The target is a lipocalin-like protein from Chitinophagaceae, or possibly one domain of it: MFLRISLYAVLLFTAVSCKRESVSNNNTEALSGTWRINYYWDQKDETSNFAAYNFMFNSGGVLMAHGSSGSTITGTWSETTTKFTINFGSDPILSDLNGEWMKTERTGTVLKLKDDNPSQDDQLHFIKN

The starting design is a 63-residue minibinder: QLSEKAVRDLNAKLKRLQGSRAFFRRLLAENAGDEKAERPIRDRIEIISRKIENVERKIAAAQ

Predicted structure:
Amino acid sequence: MFLRISLYAVLLFTAVSCKRESVSNNNTEALSGTWRINYYWDQKDETSNFAAYNFMFNSGGVLMAHGSSGSTITGTWSETTTKFTINFGSDPILSDLNGEWMKTERTGTVLKLKDDNPSQDDQLHFIKN
Amino acid sequence: QLSEKAVRDLNAKLKRLQGSRAFFRRLLAENAGDEKAERPIRDRIEIISRKIENVERKIAAAQ
Repeated sequence: MFLRISLYAVLLFTAVSCKRESVSNNNTEALSGTWRINYYWDQKDETSNFAAYNFMFNSGGVLMAHGSSGSTITGTWSETTTKFTINFGSDPILSDLNGEWMKTERTGTVLKLKDDNPSQDDQLHFIKN
Repeated sequence: QLSEKAVRDLNAKLKRLQGSRAFFRRLLAENAGDEKAERPIRDRIEIISRKIENVERKIAAAQ
């Protein structure tokens, strides 16, 4: 009358096949060093919302945001001659940075971005540490 | 007037803002009774709500 149940509810995480939907190209070569946001405008100056983060634009379009609390949030980036695209998915803070941006300045130490939607005044500037 | 892409971009921004607001509303509830923790969360929700209203107006004007 003793029922011994040794059930391993093993959730087999089937390894999802690596699907590469984006093509790596020269526009996703890493930017050197770490970067910070020194200006973010969306209807008002919201730069302070991002003061805790340093950013690394890594090869293969990997964008990492490292918070002062030790957290790391991973997203993607890509770049064309005129555009710079950022995607942090659904992150409740960093998803504000998501978008396809027009580049207004691009040097080894400065990346200035502006929303190309004429109804939006969003501006986003990164500067290298 | 706004292009179809510009309207799609506004709708995408709206969806992100609504998700962020839901997150901070949940965070507010988790900190209920702690006035020092609640204050900055409420301030963030208010900012996001104003952005939502602005984007909704722009979408409506484009229709």

The site on the target is largely loop and rich in acidic residues, including Asp42, Glu46, Asp116 and Asp122, with Asp96 in a helix and Glu100 in a strand. Pro92 and Ile93 offer a nonpolar patch, and Asn117, Ser119 and Gln120 a polar stretch. The binder meets this surface with two helices.

Every structure and binding outcome here is a prediction, with no affinity measurement behind it. Each design makes substitutions in the reference, the best binder so far, and is compared with it.

## Design 1: positions 10 and 51

What does Leu10Asn/Lys51Ala, one substitution in each helix, do to the starting design? Predicted affinity decreases sharply, and the binder has no reliable placement. In the reference, Leu10 rests against the target's Gln120, while Lys51 forms salt bridges with its Asp42, Glu46 and Asp96. Alanine cannot make those bridges and asparagine is more polar than leucine, so either could be responsible.

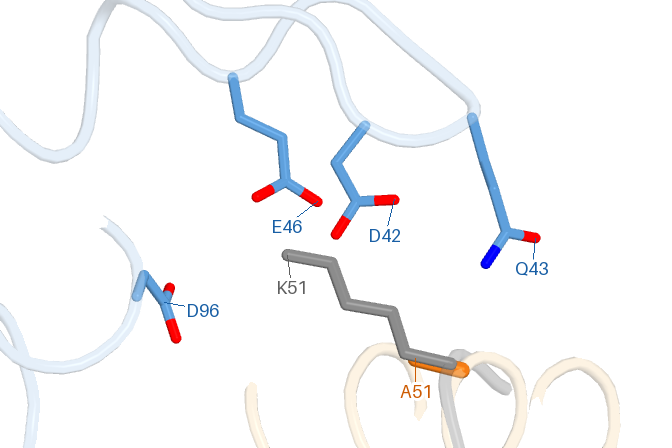
Lys51Ala overlaid on the reference pose near target Asp42, Glu46 and Asp96, with the old side chain gray, the new one orange and target residues blue. Dashes in these pictures mark polar contacts in a single prediction; the text counts only contacts that most of the models share.

## Design 2: position 47

How does Ile47Thr fare in helix 2? Computed binding goes up, and this design becomes the reference. Both side chains lie against the target's Lys44, and the smaller, more polar threonine may suit that charged neighbor better. Elsewhere, the binder's Lys13 gains a hydrogen bond to target Gln120 and its Arg44 loses a salt bridge to target Asp96, so the cause need not be local.

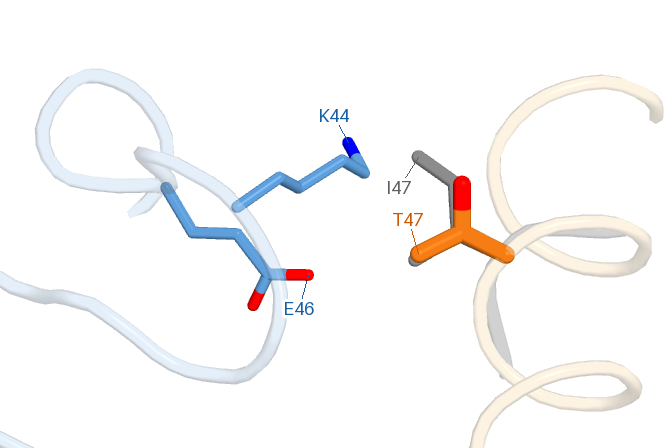
Ile47Thr beside target Lys44 and Glu46.

## Design 3: positions 16 and 44

What follows when Arg16Gln/Arg44Leu replaces an arginine in each helix? The predicted effect is strongly negative, with the binding mode left uncertain. In the reference, Arg16 hydrogen-bonds to the backbone of target Ser95 and touches Ser95 and Asn98, while Arg44 leans on target Asn49. Losing two positive charges could matter at an acidic site, but this design cannot separate them.

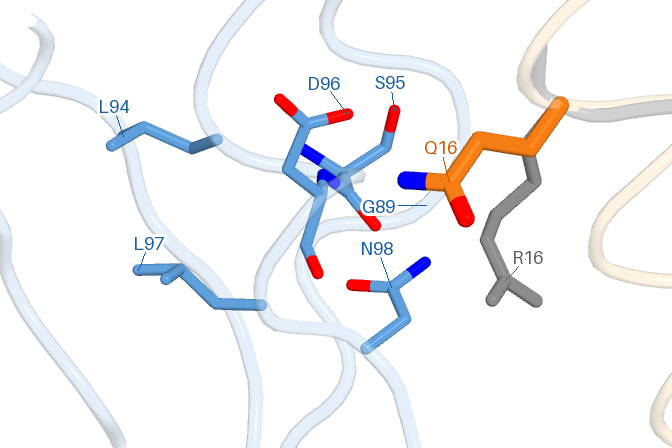
Arg16Gln overlaid on the reference pose near target Ser95, Asp96 and Asn98.

## Design 4: position 16

And what does Arg16Gln do alone? Computed binding stays about level, and the reference is retained. Glutamine gives up arginine's contact with target Asn98, but its amide hydrogen-bonds to Ser95 and Asp96. The binder's Arg44 also regains its salt bridge with target Asp96. A charge thus seems optional at position 16, which casts suspicion on Arg44Leu, or the combination, in design 3.

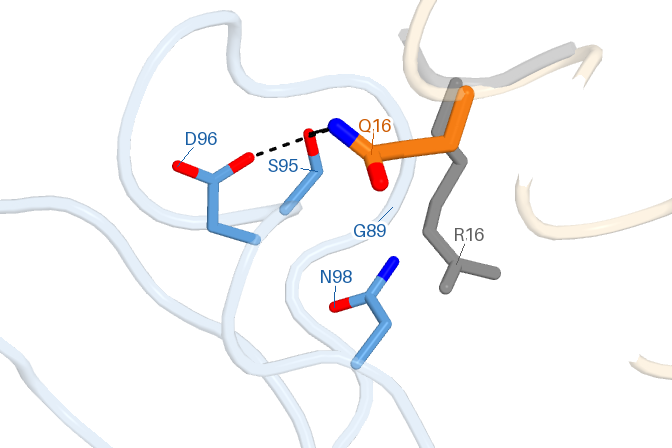
Arg16Gln beside target Ser95, Asp96 and Asn98.

## Design 5: positions 6 and 51

Suppose Ala6Lys/Lys51Ala removes a lysine from helix 2 and adds one to helix 1: what then? The design is far inferior by the score and lacks a dependable pose. The backbone of Ala6 hydrogen-bonds to target Asn117 in the reference, a close approach that lysine might crowd. Lys51's salt bridges to target Asp42 and Glu46 also become impossible. Net charge is unchanged, so charge alone is evidently not enough.

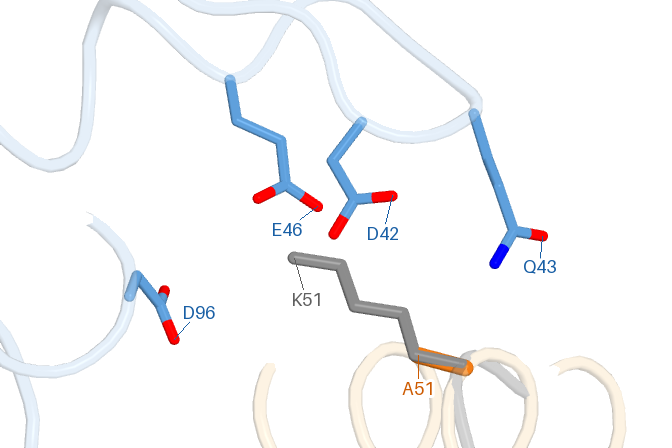
Lys51Ala overlaid on the reference pose near target Asp42, Gln43 and Glu46.

## Design 6: position 11

Does Asn11Arg, in helix 1, change anything? It is predicted to be harmless but no real help, and is not carried forward. Neither side chain makes a lasting contact with the target, so the added charge appears to have no partner.

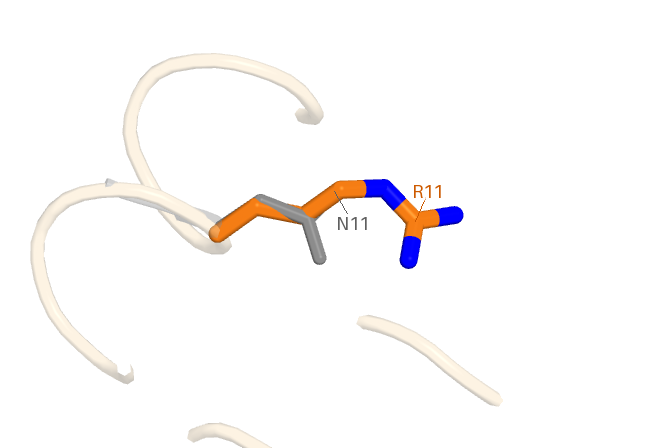
Asn11Arg, with no target residue close enough to draw.

## Design 7: position 56

What about Glu56Gln in helix 2? Predicted affinity is essentially unchanged, and the reference stands. Neither glutamate nor glutamine engages the target steadily here. Together with design 6, this suggests that making the binder slightly more positive away from the interface achieves little.

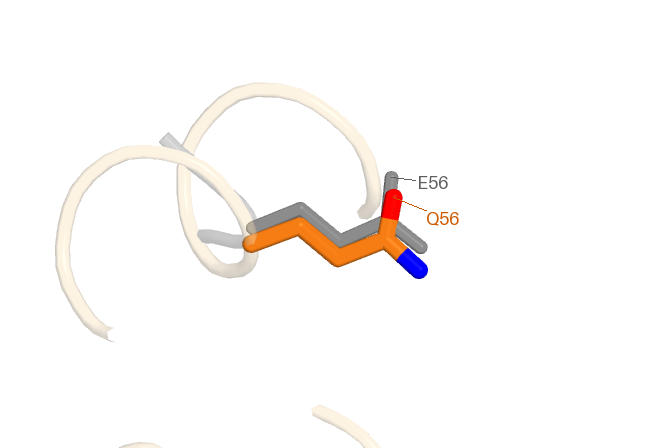
Glu56Gln, with no target residue within drawing range.

## Design 8: position 16

What happens with an aromatic ring in helix 1, Arg16Tyr? Computed binding goes down. Tyrosine still touches target Ser95 and Asn98 but loses the hydrogen bond to the Ser95 backbone, and the binder's Lys13 loses its bond to target Gln120. Arginine and glutamine both hydrogen-bond from position 16, so a flexible donor probably matters more than bulk.

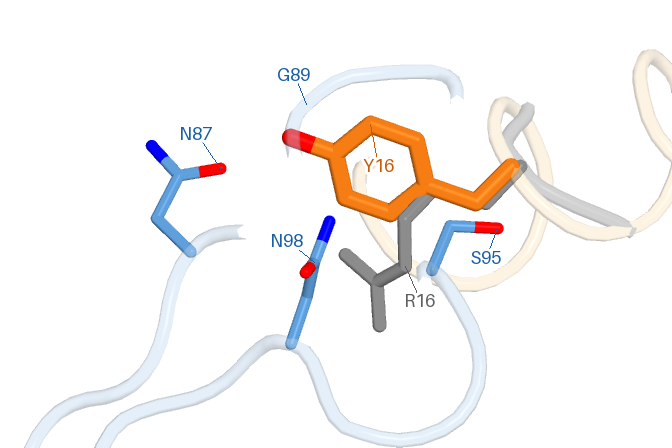
Arg16Tyr beside target Ser95 and Asn98.

## Design 9: positions 16 and 23

Where does Arg16Gln/Phe23Trp, both in helix 1, leave the binder? Predicted affinity increases, and both substitutions join Thr47 in the new reference. Gln16 again trades arginine's contacts for hydrogen bonds to target Ser95 and Asp96. Trp23 sits against target Pro92, as phenylalanine does, but offers the proline a broader aromatic face. Since Arg16Gln alone is neutral, tryptophan is the likely source of the gain, although it may depend on the pairing.

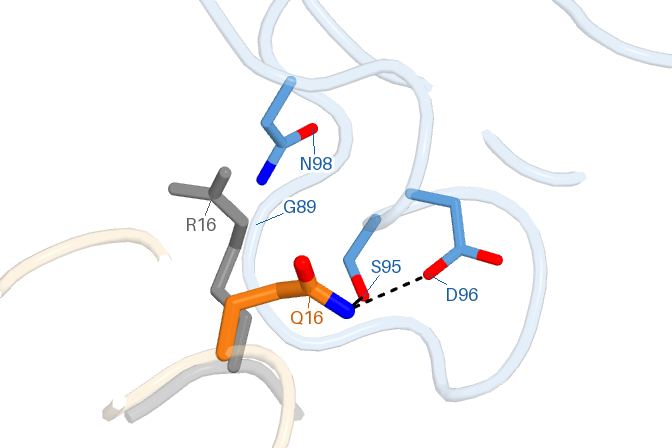
Arg16Gln near target Gly89, Ser95, Asp96 and Asn98.

## Design 10: position 58

How does the model treat Lys58Arg, late in helix 2? The substitution is predicted to be very harmful. Arginine keeps the charge and, like lysine, touches target Ser119 and hydrogen-bonds to its backbone. The contacts do not explain the loss, a reminder that a conservative exchange can still be costly.

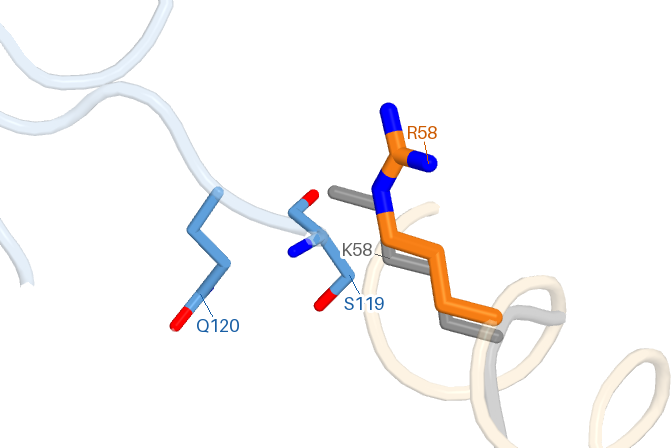
Lys58Arg beside target Ser119 and Gln120.

## Design 11: position 10

What comes of Leu10Lys in helix 1? Computed binding drops steeply, and no trustworthy pose emerges. Leucine lies against target Gln120 in the reference, and its compact nonpolar shape may fit there in a way a long, charged chain cannot. This design shows that a change at position 10 can be costly by itself.

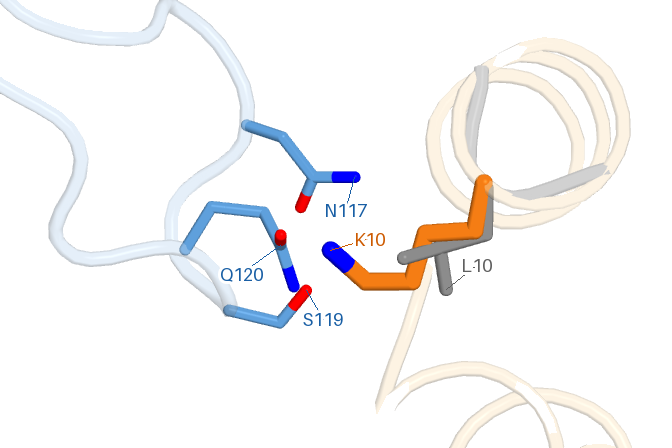
Leu10Lys overlaid on the reference pose near target Asn117, Ser119 and Gln120.

## Design 12: positions 2 and 44

What if Leu2Gly/Arg44Ser shortens side chains in the opening loop and helix 2? Predicted affinity decreases greatly, and the model cannot place the binder with confidence. In the reference, Leu2 touches target Ser119 and Arg44 touches target Asn49. Glycine has no side chain and serine is short, so both contacts may be out of reach, but their shares of the loss are unknown.

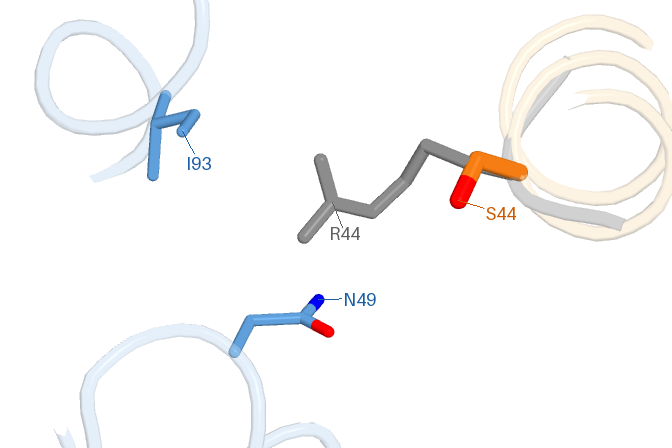
Arg44Ser overlaid on the reference pose near target Asn49 and Ile93.

## Design 13: position 2

How does Leu2Lys alone compare with the reference? By the score, it is markedly inferior. Leucine nestles against target Ser119, whereas lysine holds no steady contact with the target. Its charged tip may prefer solvent, leaving this end of the binder less well anchored.

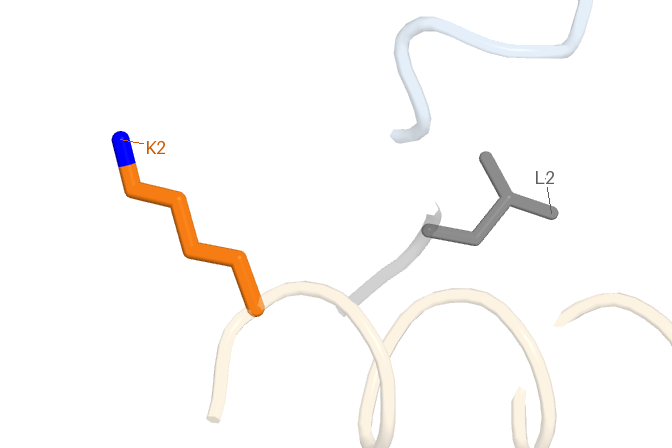
Leu2Lys, with the old binder overlaid on the new pose and no target residue near enough to draw.

## Design 14: positions 13 and 20

What is the effect of Lys13Gln/Ser20Thr along helix 1? The predicted effect is large and negative, and the pose becomes unreliable. In the reference, Lys13 forms salt bridges with target Asp42 and Asp122, and Ser20 hydrogen-bonds to the backbone of target Pro92. Neutral glutamine cannot form salt bridges, and threonine's extra methyl might crowd the proline. Either could account for the result.

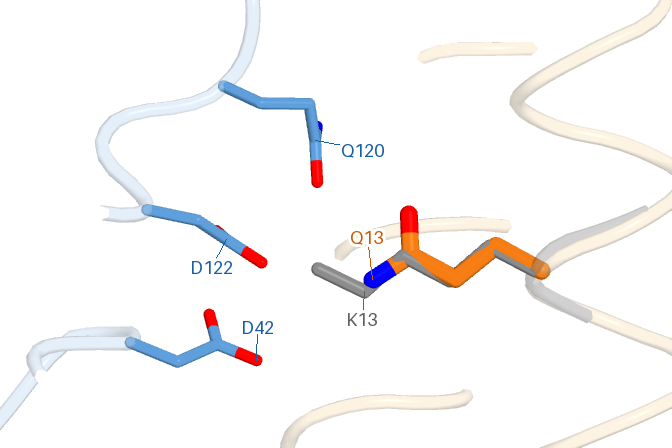
Lys13Gln overlaid on the reference pose near target Asp42, Gln120 and Asp122.

## Design 15: positions 16 and 44

How does the binder respond to Gln16Glu/Arg44Glu, a glutamate in each helix? Computed binding goes down heavily, with no credible docking. Gln16 hydrogen-bonds to target Ser95 and Asp96 in the reference, and Arg44 meets target Asn49. Glutamate lacks the amide's hydrogen-bond donor, and both new charges could be repelled by the nearby Asp96. The two effects cannot be told apart here.

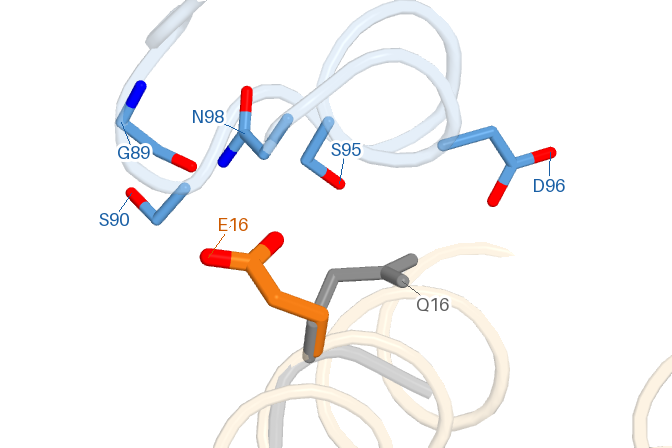
Gln16Glu overlaid on the reference pose near target Ser95, Asp96 and Asn98.

## Design 16: position 58

What does Lys58His bring to helix 2? Predicted affinity decreases, though less than with arginine. Histidine keeps the contact and backbone hydrogen bond with target Ser119. Elsewhere, binder Leu2 gains a contact with target Pro118 and Lys51 a salt bridge with target Asp96. However, Gln16 loses its bond to that aspartate, and binder Arg50 approaches the like-charged target Lys44. Lysine's slender shape may suit position 58 best, though its local contacts do not show why.

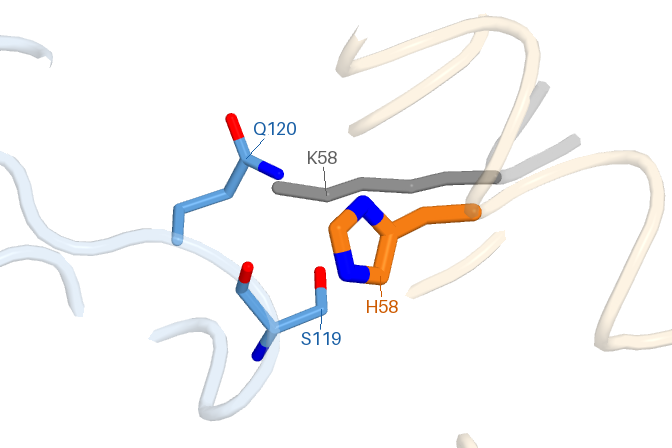
Lys58His next to target Ser119 and Gln120.

## Design 17: positions 5 and 44

What results from Lys5Glu/Arg44Ile, one in each helix? The pair is predicted to be severely harmful and leaves the pose in doubt. Lys5 forms salt bridges with target Glu100 and Asp116 in the reference, so glutamate would probably turn attraction into repulsion. Isoleucine may also fail to replace Arg44 against target Asn49, and neither substitution is isolated.

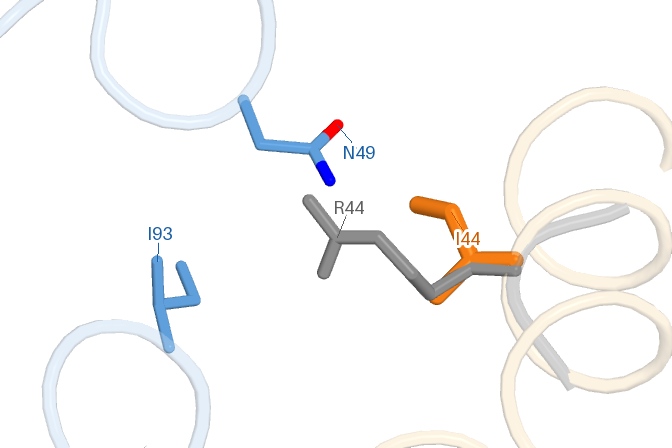
Arg44Ile overlaid on the reference pose near target Asn49 and Ile93.

## Design 18: positions 10 and 24

How do the nonpolar exchanges Leu10Ile/Phe24Leu in helix 1 turn out? Computed binding falls a long way, and no convincing pose is found. In the reference, Leu10 meets target Gln120, while Phe24 only grazes target Pro92 and Ile93. Isoleucine branches closer to the backbone and may fit poorly, but the phenylalanine could also support the binder's own fold, so the cause stays open.

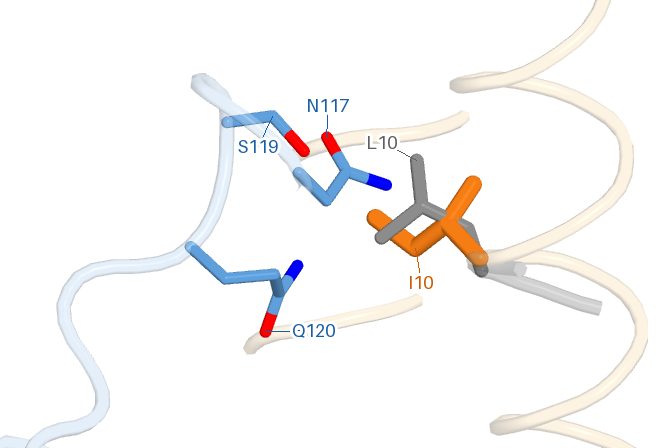
Leu10Ile near target Asn117, Ser119 and Gln120.

## What this target wants

The best binder overall is design 9, which carries Arg16Gln/Phe23Trp/Ile47Thr. It is far superior to the start by the score, and its interface is modelled with confidence.

Its sequence is: QLSEKAVRDLNAKLKQLQGSRAWFRRLLAENAGDEKAERPIRDRIETISRKIENVERKIAAAQ

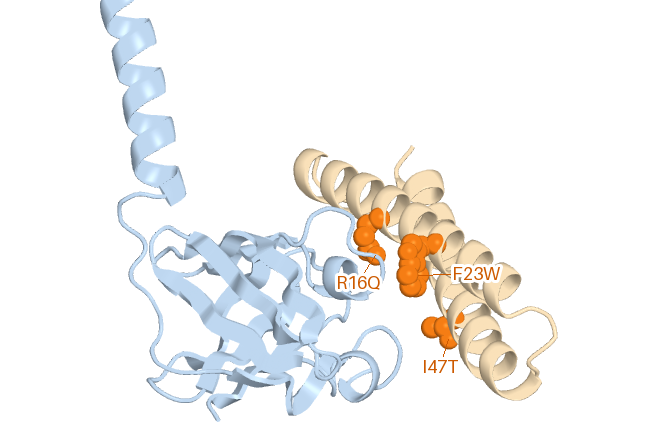
The final complex, with the target pale blue, the binder pale orange and the side chains that differ from the start as orange spheres.

The predictions favor positive charges placed directly opposite the target's acids: Lys5 at Glu100 and Asp116, Lys13 at Asp42 and Asp122, and Lys51 at Asp42 and Glu46. They also favor keeping Arg44 by target Asn49. Every design that replaces one of these does far worse, although always alongside another substitution, so their individual worth is inferred.

Along the target's Asn117 to Gln120 stretch, the model prefers leucine at binder positions 2 and 10 and lysine at 58, each supported by single substitutions. Position 16 suits a flexible hydrogen-bond donor, glutamine or arginine, facing target Ser95. Position 23 appears to benefit from a large aromatic over target Pro92, and position 47 from threonine beside target Lys44. Ala6, Ser20 and Asn54 complete the interface, but none is tested alone.

The predictions argue against lysine at 2 or 10, tyrosine at 16, arginine or histidine at 58, and probably acidic side chains facing the target's own acids. Extra positive charge away from the interface brings no computed benefit.